# A helical minibinder against an Anaerolinea SCP2 domain

The surface covered by this binder lay on an SCP2 domain-containing protein from Anaerolinea. It comprised two helical stretches and the short strand and loop between them, where methionines and phenylalanines sat among polar and charged residues.

Target sequence: MQVQSEKFWRVEEIMQEPEKNQITQILLQAFQPEKAGGIKAVIQVELSGMNGGNYYLRIENGHLEGGEGRVEKPHLTLVSDMQTLMDILQKKSDPMNAFFQGRLQVKGDMGLAMKLIQVFKNPWS

Starting binder, 94 residues: MEELLEEIEGFSEEDRKIVERALKRLKDKIKNAKDPDEARAAKDIYEAARLFLKLYKEFNSPDPDEEELEELYREADEANEKYWESLRRFEERQ

Modelled complex:
Amino acid sequence: MQVQSEKFWRVEEIMQEPEKNQITQILLQAFQPEKAGGIKAVIQVELSGMNGGNYYLRIENGHLEGGEGRVEKPHLTLVSDMQTLMDILQKKSDPMNAFFQGRLQVKGDMGLAMKLIQVFKNPWS
Amino acid sequence: MEELLEEIEGFSEEDRKIVERALKRLKDKIKNAKDPDEARAAKDIYEAARLFLKLYKEFNSPDPDEEELEELYREADEANEKYWESLRRFEERQ
Repeated sequence: MQVQSEKFWRVEEIMQEPEKNQITQILLQAFQPEKAGGIKAVIQVELSGMNGGNYYLRIENGHLEGGEGRVEKPHLTLVSDMQTLMDILQKKSDPMNAFFQGRLQVKGDMGLAMKLIQVFKNPWS
Repeated sequence: MEELLEEIEGFSEEDRKIVERALKRLKDKIKNAKDPDEARAAKDIYEAARLFLKLYKEFNSPDPDEEELEELYREADEANEKYWESLRRFEERQ
């Protein structure tokens, strides 16, 4: 079950569960402003499992802001465990595949969810 | 299952294989469910997945029909809510 990749973080950095600020920074690194045109939304990200947590993303005018915590009325809520999120960002798992397998759950604006598939890329490539 | 294969006709071979494997897994979960609430949740996930694929296809078409996209968003949102409700009901009994 060992994944080897020279383009990813060192094992020490990856095996230490990302801190809450690291999750936000990873998502900021993955964000593609040129593909976020027309999006004005607040997304709740709920990560289950060990060292999971709640994070929010706010997209507007090609800018992404993120932080720790819950928002009251997000346009979209994404629920997954930490490993699934990392697999999706690393392109080890397609977000549509994760959704079909129930590893990624989506609540709210499905149109926004569809657009987000194209907005985030592998932050380590 | 066959109708969903039509929805992915324009996908790359790799994407088609991913979707087909996922749909087979969902179908197996429905067939092998030991609990009626589990089977219902799996069926609701399958319906949400079907609508998600239709939405994905229209969203990525060369000239998307905005009116059809809005209808698909509404249908997909409703199916997704139904899936979440069915899953919650199953988990409450555990």

In each round, a script altered the best design so far, called the baseline. All structures and outcomes described here were predicted by a model, and none was checked by experiment.

## 1. Position 45

Arginine in place of Ile45, in binder helix 3, made predicted affinity rise sharply. The starting design could not be placed reliably on the target, whereas the variant docked with Arg45 lying against target Phe99 and hydrogen-bonded to its backbone. Arginine has a long nonpolar stem and a tip that donates hydrogen bonds, a combination that probably helped anchor the binder. This variant became the baseline.

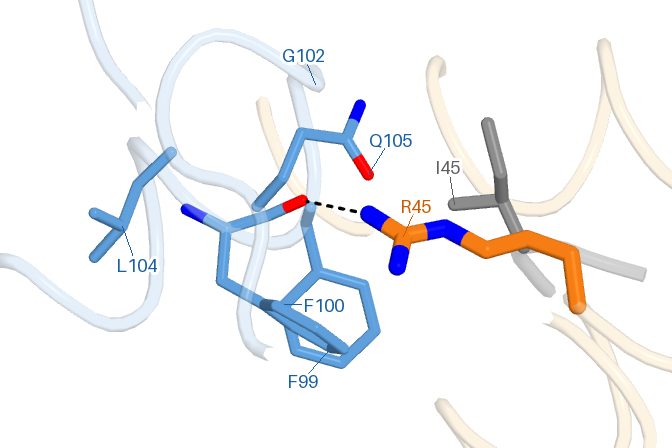
Arginine (orange) in place of Ile45 (gray), with target residues including Phe99, Phe100 and Gln105 in blue. These views use one predicted model apiece and draw its polar contacts as dashes; only those that persist from model to model count as bonds in the text.

## 2. Position 77

Threonine in place of Asp77, in binder helix 4, was predicted to stabilize the complex greatly. Both residues hydrogen-bonded to the backbone of target Met110, although only aspartate also rested against that residue. Aspartate, however, held its negative charge near target Asp109, so neutral threonine likely relieved a repulsion while preserving the bond. The change was kept.

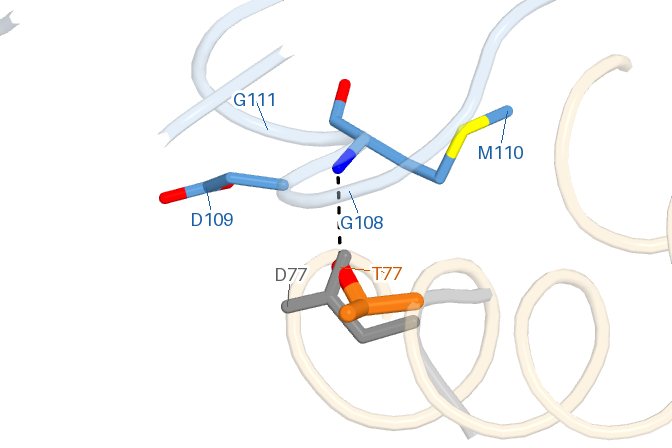
Threonine in place of Asp77, beside target Asp109 and Met110.

## 3. Position 23

With glutamate in place of Leu23, in binder helix 2, predicted affinity stayed about level. Leucine had only grazed target Phe100, and glutamate found no lasting partner. Elsewhere, binder Met1 met target Phe100 and binder Tyr56 met target Ile117, without evident net benefit. Leu23 remained.

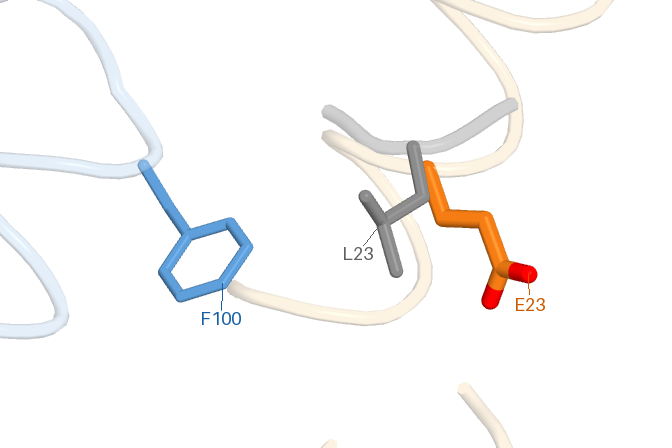
Glutamate in place of Leu23, with target Phe100.

## 4. Position 77

Predicted affinity fell with asparagine in place of Thr77. The hydrogen bond to the backbone of target Met110 survived, so the contacts did not explain the loss. Threonine's compact, branched shape may simply have fitted better, and it stayed in the baseline.

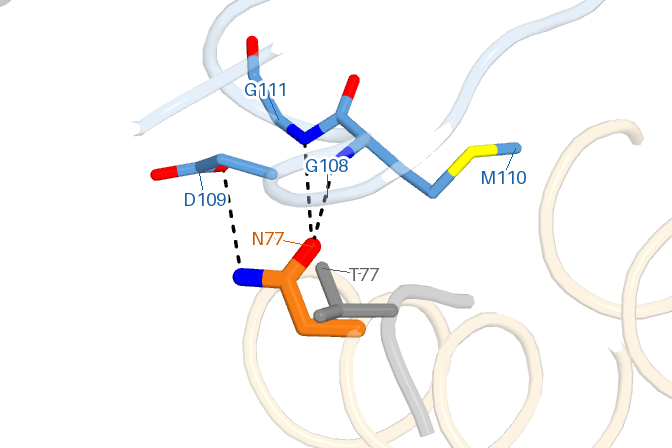
Asparagine in place of Thr77, near target Gly108 through Gly111.

## 5. Positions 45 and 53

Glutamate in place of Arg45 and arginine in place of Leu53, both in binder helix 3, were predicted to destabilize the complex. Glu45 lost arginine's hold on target Phe99, and Arg53 merely brushed target Phe100, where leucine had nestled. Binder Ala49 and Phe59 also parted from target Phe100 and Lys115, respectively. A new hydrogen bond from binder Tyr56 to target Asp94 apparently did not compensate. Either change could have been responsible, and both were dropped.

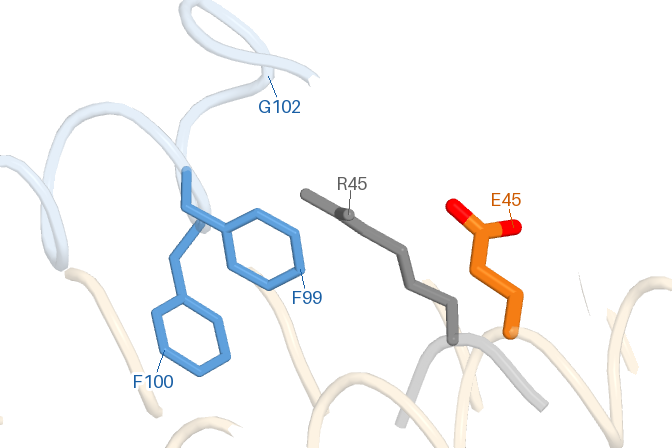
Glutamate in place of Arg45, with target Phe99, Phe100 and Gly102.

## 6. Position 76

Isoleucine in place of Ala76, in binder helix 4, brought a large fall in predicted affinity. Both side chains touched target Met110, but the surrounding interface shifted. Binder Phe59 and Tyr73 lost target Lys115, and binder Asn80 lost target Met110, while binder Phe11 and Phe52 gained target Met96 and Phe100, respectively. The extra bulk plausibly displaced the helices at a point of close approach. Alanine was retained.

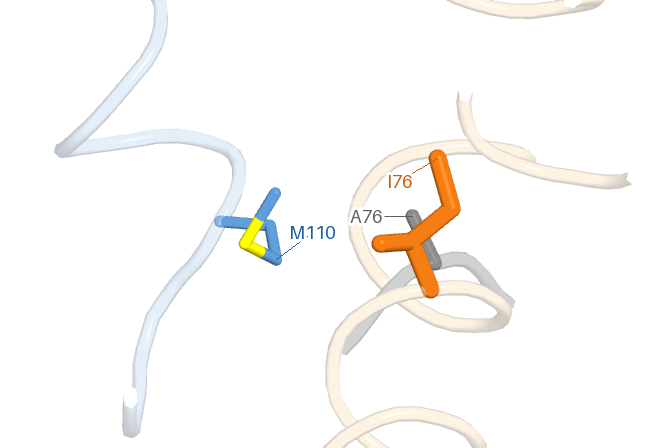
Isoleucine in place of Ala76, next to target Met110.

## 7. Position 73

Glutamate in place of Tyr73, in binder helix 4, left predicted affinity essentially unchanged. Tyrosine had lain against target Gly111 and Lys115, whereas glutamate kept only Gly111. The ring's contact with the lysine therefore seemed dispensable. The baseline stood.

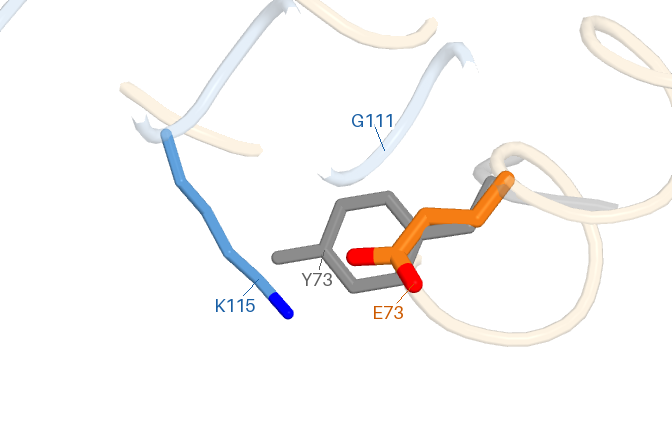
Glutamate in place of Tyr73, with target Gly111 and Lys115.

## 8. Position 73

Arginine in place of Tyr73 was predicted neither to stabilize nor to destabilize the complex appreciably. It stayed against target Gly111, gave up Lys115 and formed a salt bridge with Asp109, while binder Leu55 gained target Met110. Surface salt bridges often barely repay the cost of shedding water, which may have applied here. The change was not adopted.

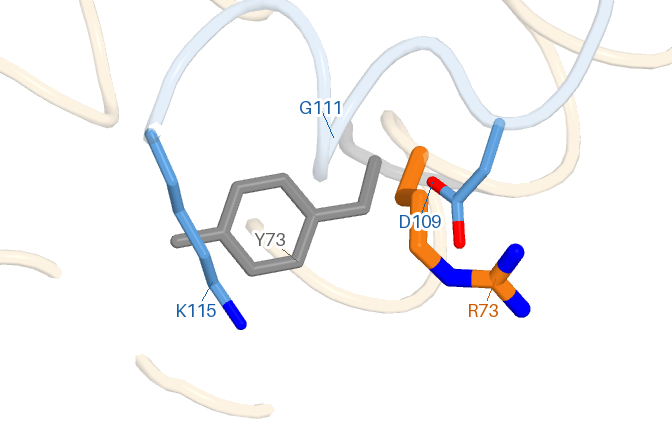
Arginine in place of Tyr73, with target Asp109, Gly111 and Lys115.

## 9. Positions 45 and 55

With glutamine in place of Arg45 and asparagine in place of Leu55, both in binder helix 3, predicted affinity fell steeply. Gln45 kept neither the packing nor the backbone bond with target Phe99. Asn55 scarcely reached target Met114, whose nonpolar side chain had been a natural partner for leucine. Both losses may have mattered, but their shares could not be separated. The pair was discarded.

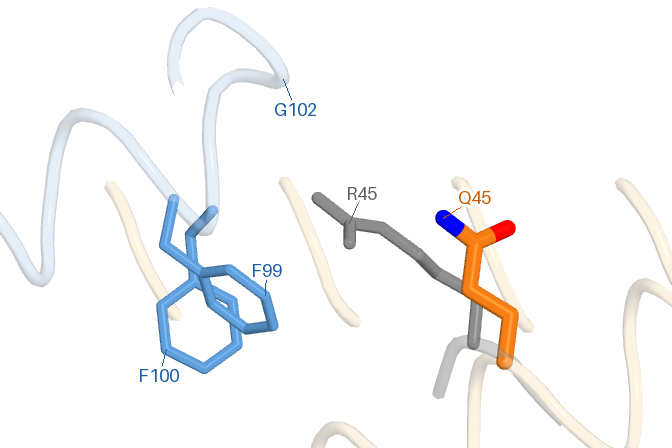
Glutamine in place of Arg45, with target Phe99, Phe100 and Gly102.

## 10. Positions 55 and 84

Tyrosine in place of Leu55, together with threonine in place of Trp84 in binder helix 4, was predicted to destabilize the complex severely. No dependable binding arrangement emerged. In the baseline, Leu55 had met target Met114, and Trp84 had stretched along the target strand from Gln105 to Lys107, hydrogen-bonding to the Val106 backbone. Threonine was probably too small for that role, although tyrosine could also have crowded its site. Neither change was kept.

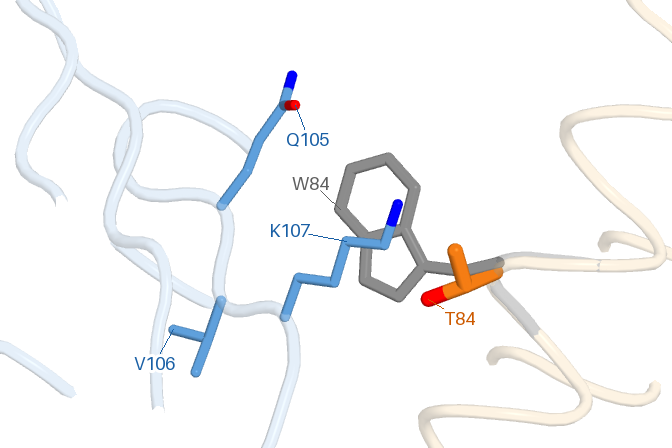
Threonine in place of Trp84, laid onto the earlier design's pose, with target Gln105, Val106 and Lys107.

## 11. Position 59

Predicted affinity fell markedly with leucine in place of Phe59, in binder helix 3. Phenylalanine had spanned target Met114 and Lys115, but leucine reached only the methionine. The broad ring likely covered the lysine's hydrocarbon stem in a way that leucine could not. Phe59 stayed.

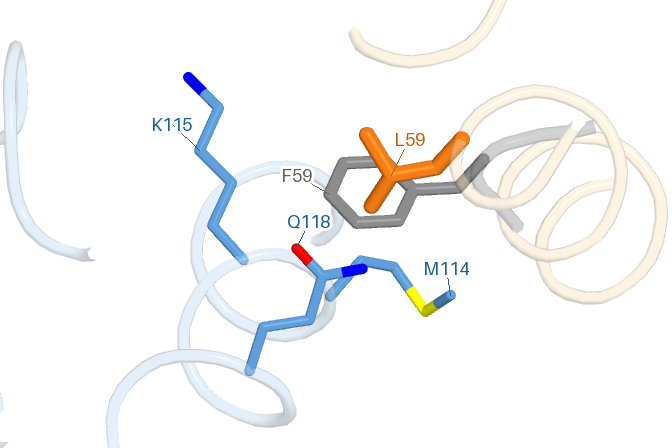
Leucine in place of Phe59, facing target Met114, Lys115 and Gln118.

## 12. Positions 73 and 77

Serine in place of Tyr73 and asparagine in place of Thr77 together made predicted affinity fall. Ser73 lost target Lys115 and only skimmed Gly111, while Asn77 kept the backbone bond to target Met110. Asparagine alone had produced a similar fall in round 4, so it could have accounted for this result without any harm from serine. The baseline was unaltered.

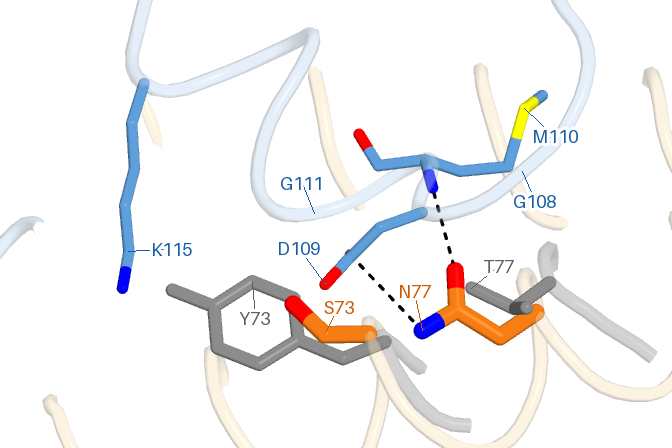
Asparagine in place of Thr77 and serine in place of Tyr73, with target Gly108 through Gly111 and Lys115.

## 13. Position 80

Tyrosine in place of Asn80, in binder helix 4, was predicted to destabilize the complex strongly. Asparagine had touched target Met110 and hydrogen-bonded to the Val106 backbone. Tyrosine lost that bond but pressed against target Phe99, Val106 and Met110, and binder Phe52 and Leu55 gained target Phe100 and Met110, respectively. Despite the wider contact, the ring may have crowded the site or buried a backbone group without a partner. It was rejected.

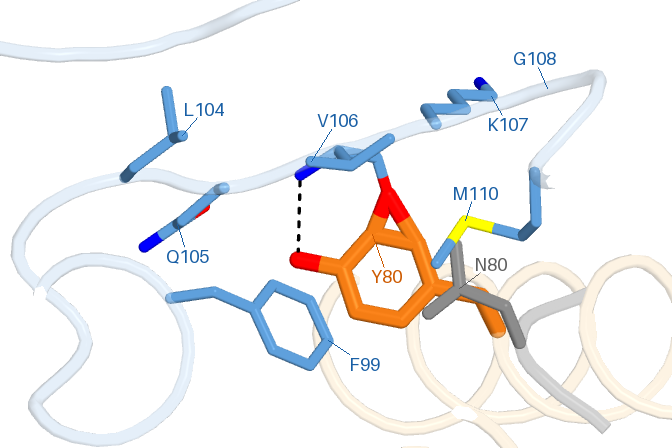
Tyrosine in place of Asn80, among target residues including Phe99, Val106 and Met110.

## 14. Position 59

With alanine in place of Phe59, predicted affinity fell. Like leucine, alanine kept target Met114 and lost Lys115, again suggesting that the ring's reach mattered. The contacts did not show why the smaller alanine cost less than leucine. Phenylalanine was retained.

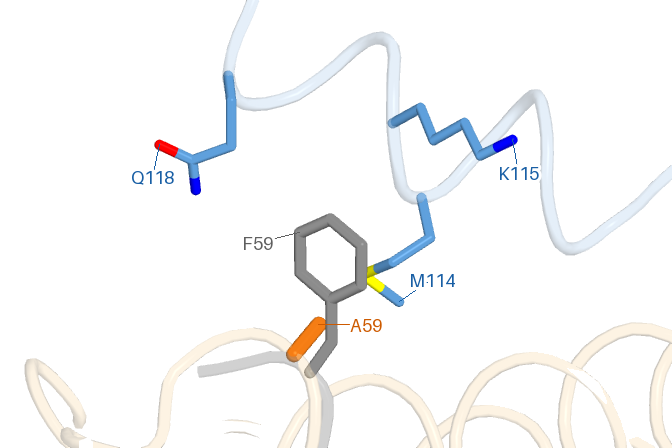
Alanine in place of Phe59, facing target Met114, Lys115 and Gln118.

## 15. Positions 11 and 73

Methionine in place of Phe11, in a binder loop, and leucine in place of Tyr73 caused a steep fall in predicted affinity. Neither residue at position 11 engaged the target steadily, while Leu73 kept target Gly111 and exchanged Lys115 for Met110. Binder Ala76 lost its contact with that methionine, Thr77 lost its backbone bond to it, and Phe59 lost target Lys115. Leucine may have disturbed its neighbours, or the loop change may have acted through the binder's fold. Both were set aside.

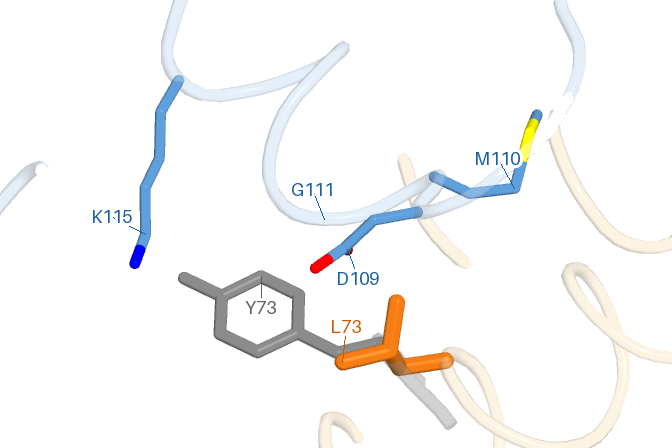
Leucine in place of Tyr73, with target Asp109, Met110, Gly111 and Lys115.

## 16. Positions 77 and 84

Tryptophan in place of Thr77 and aspartate in place of Trp84 were predicted to destabilize the complex greatly. The variant could not be docked with confidence. The old residues had hydrogen-bonded to the target backbone at Met110 and Val106, respectively. Excess bulk at position 77 and loss of the ring at position 84 were both plausible causes, and neither change went forward.

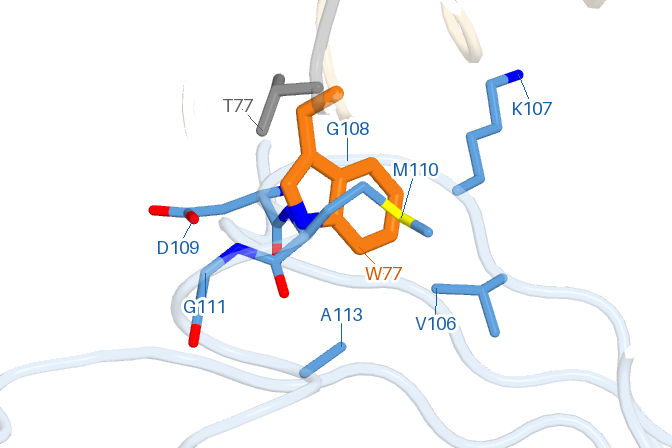
Tryptophan in place of Thr77, laid onto the earlier design's pose, with target residues including Asp109 and Met110.

## 17. Positions 48 and 73

With phenylalanine in place of Ala48, in binder helix 3, and serine in place of Tyr73, predicted affinity rose. Alanine had made no persistent contact, but Phe48 settled against target Phe99, Val106 and Met110. Binder Ala49, Phe52 and Leu55 gained those same partners, in that order. Ser73 lost target Lys115 and only brushed Met110 and Gly111. Better filling of the hydrophobic patch was a plausible explanation, although neither change was tried alone. Both entered the baseline.

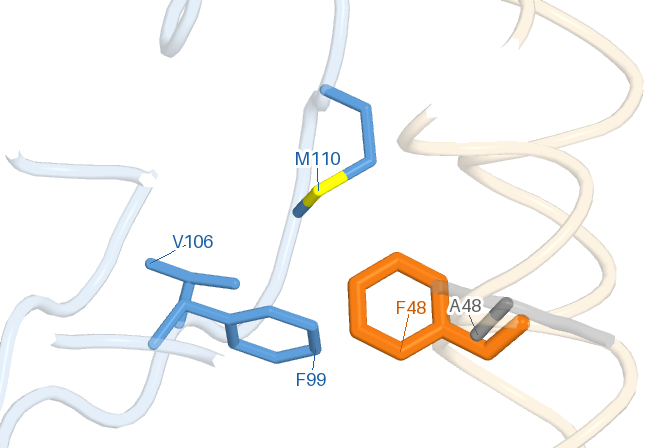
Phenylalanine in place of Ala48, with target Phe99, Val106 and Met110.

## 18. Positions 15 and 80

Glycine in place of Asp15, in binder helix 2, and serine in place of Asn80 left predicted affinity about where it was. Gly15 gave up a hydrogen bond to target Asn97, and Ser80 gave up those to the target backbone at Val106 and Gly108, each retaining only glancing contact. Binder Phe48 and Phe52 also lost target Val106, and binder Ala49 lost target Phe99. The contacts did not explain this tolerance, which suggested that tyrosine's cost in round 13 owed more to bulk than to a missing bond. Neither change was adopted.

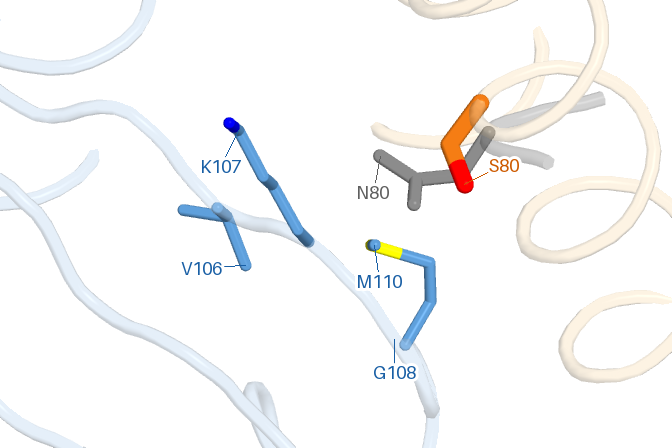
Serine in place of Asn80, with target Val106, Lys107, Gly108 and Met110.

## What the target wants from a binder

The best design came from round 17. It carried Arg45, Phe48, Ser73 and Thr77, with a confidently modelled interface and a predicted affinity far above that of the start.

Final sequence: MEELLEEIEGFSEEDRKIVERALKRLKDKIKNAKDPDEARAAKDRYEFARLFLKLYKEFNSPDPDEEELEELSREATEANEKYWESLRRFEERQ

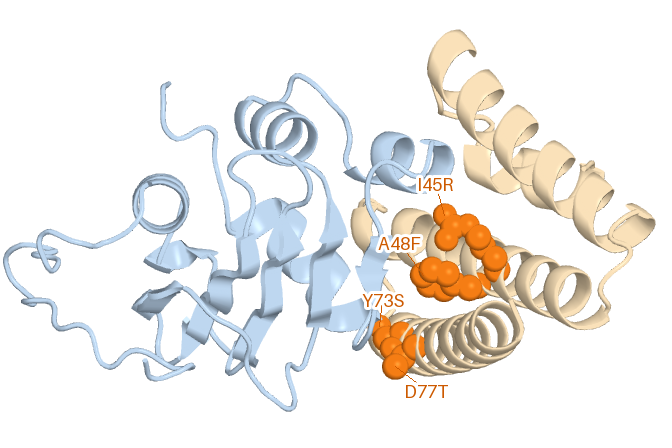
The whole final complex, with the target pale blue, the binder pale orange and side chains differing from the start as orange spheres.

The predictions favored a hydrophobic centre on binder helix 3, where Phe48, Phe52, Leu53, Leu55, Tyr56 and Phe59 covered the target's Met96, Phe99, Phe100, Val106, Met110 and Met114. Position 59 did best with its aromatic ring. Around this centre, they favored residues bonded to the target backbone: a long arginine at binder position 45, a compact, neutral threonine at 77 and probably a broad tryptophan at 84, which was never changed alone.

They disfavored negative charge at binder position 77, close to target Asp109, and bulky side chains at 76 and 80. Variants with polar residues at 53 or 55 also fared poorly, although each had lost Arg45 as well. Binder positions 23 and 73 tolerated charged residues. Added contact alone did not ensure a rise in predicted affinity, and a larger side chain appeared useful only where the interface had room for it.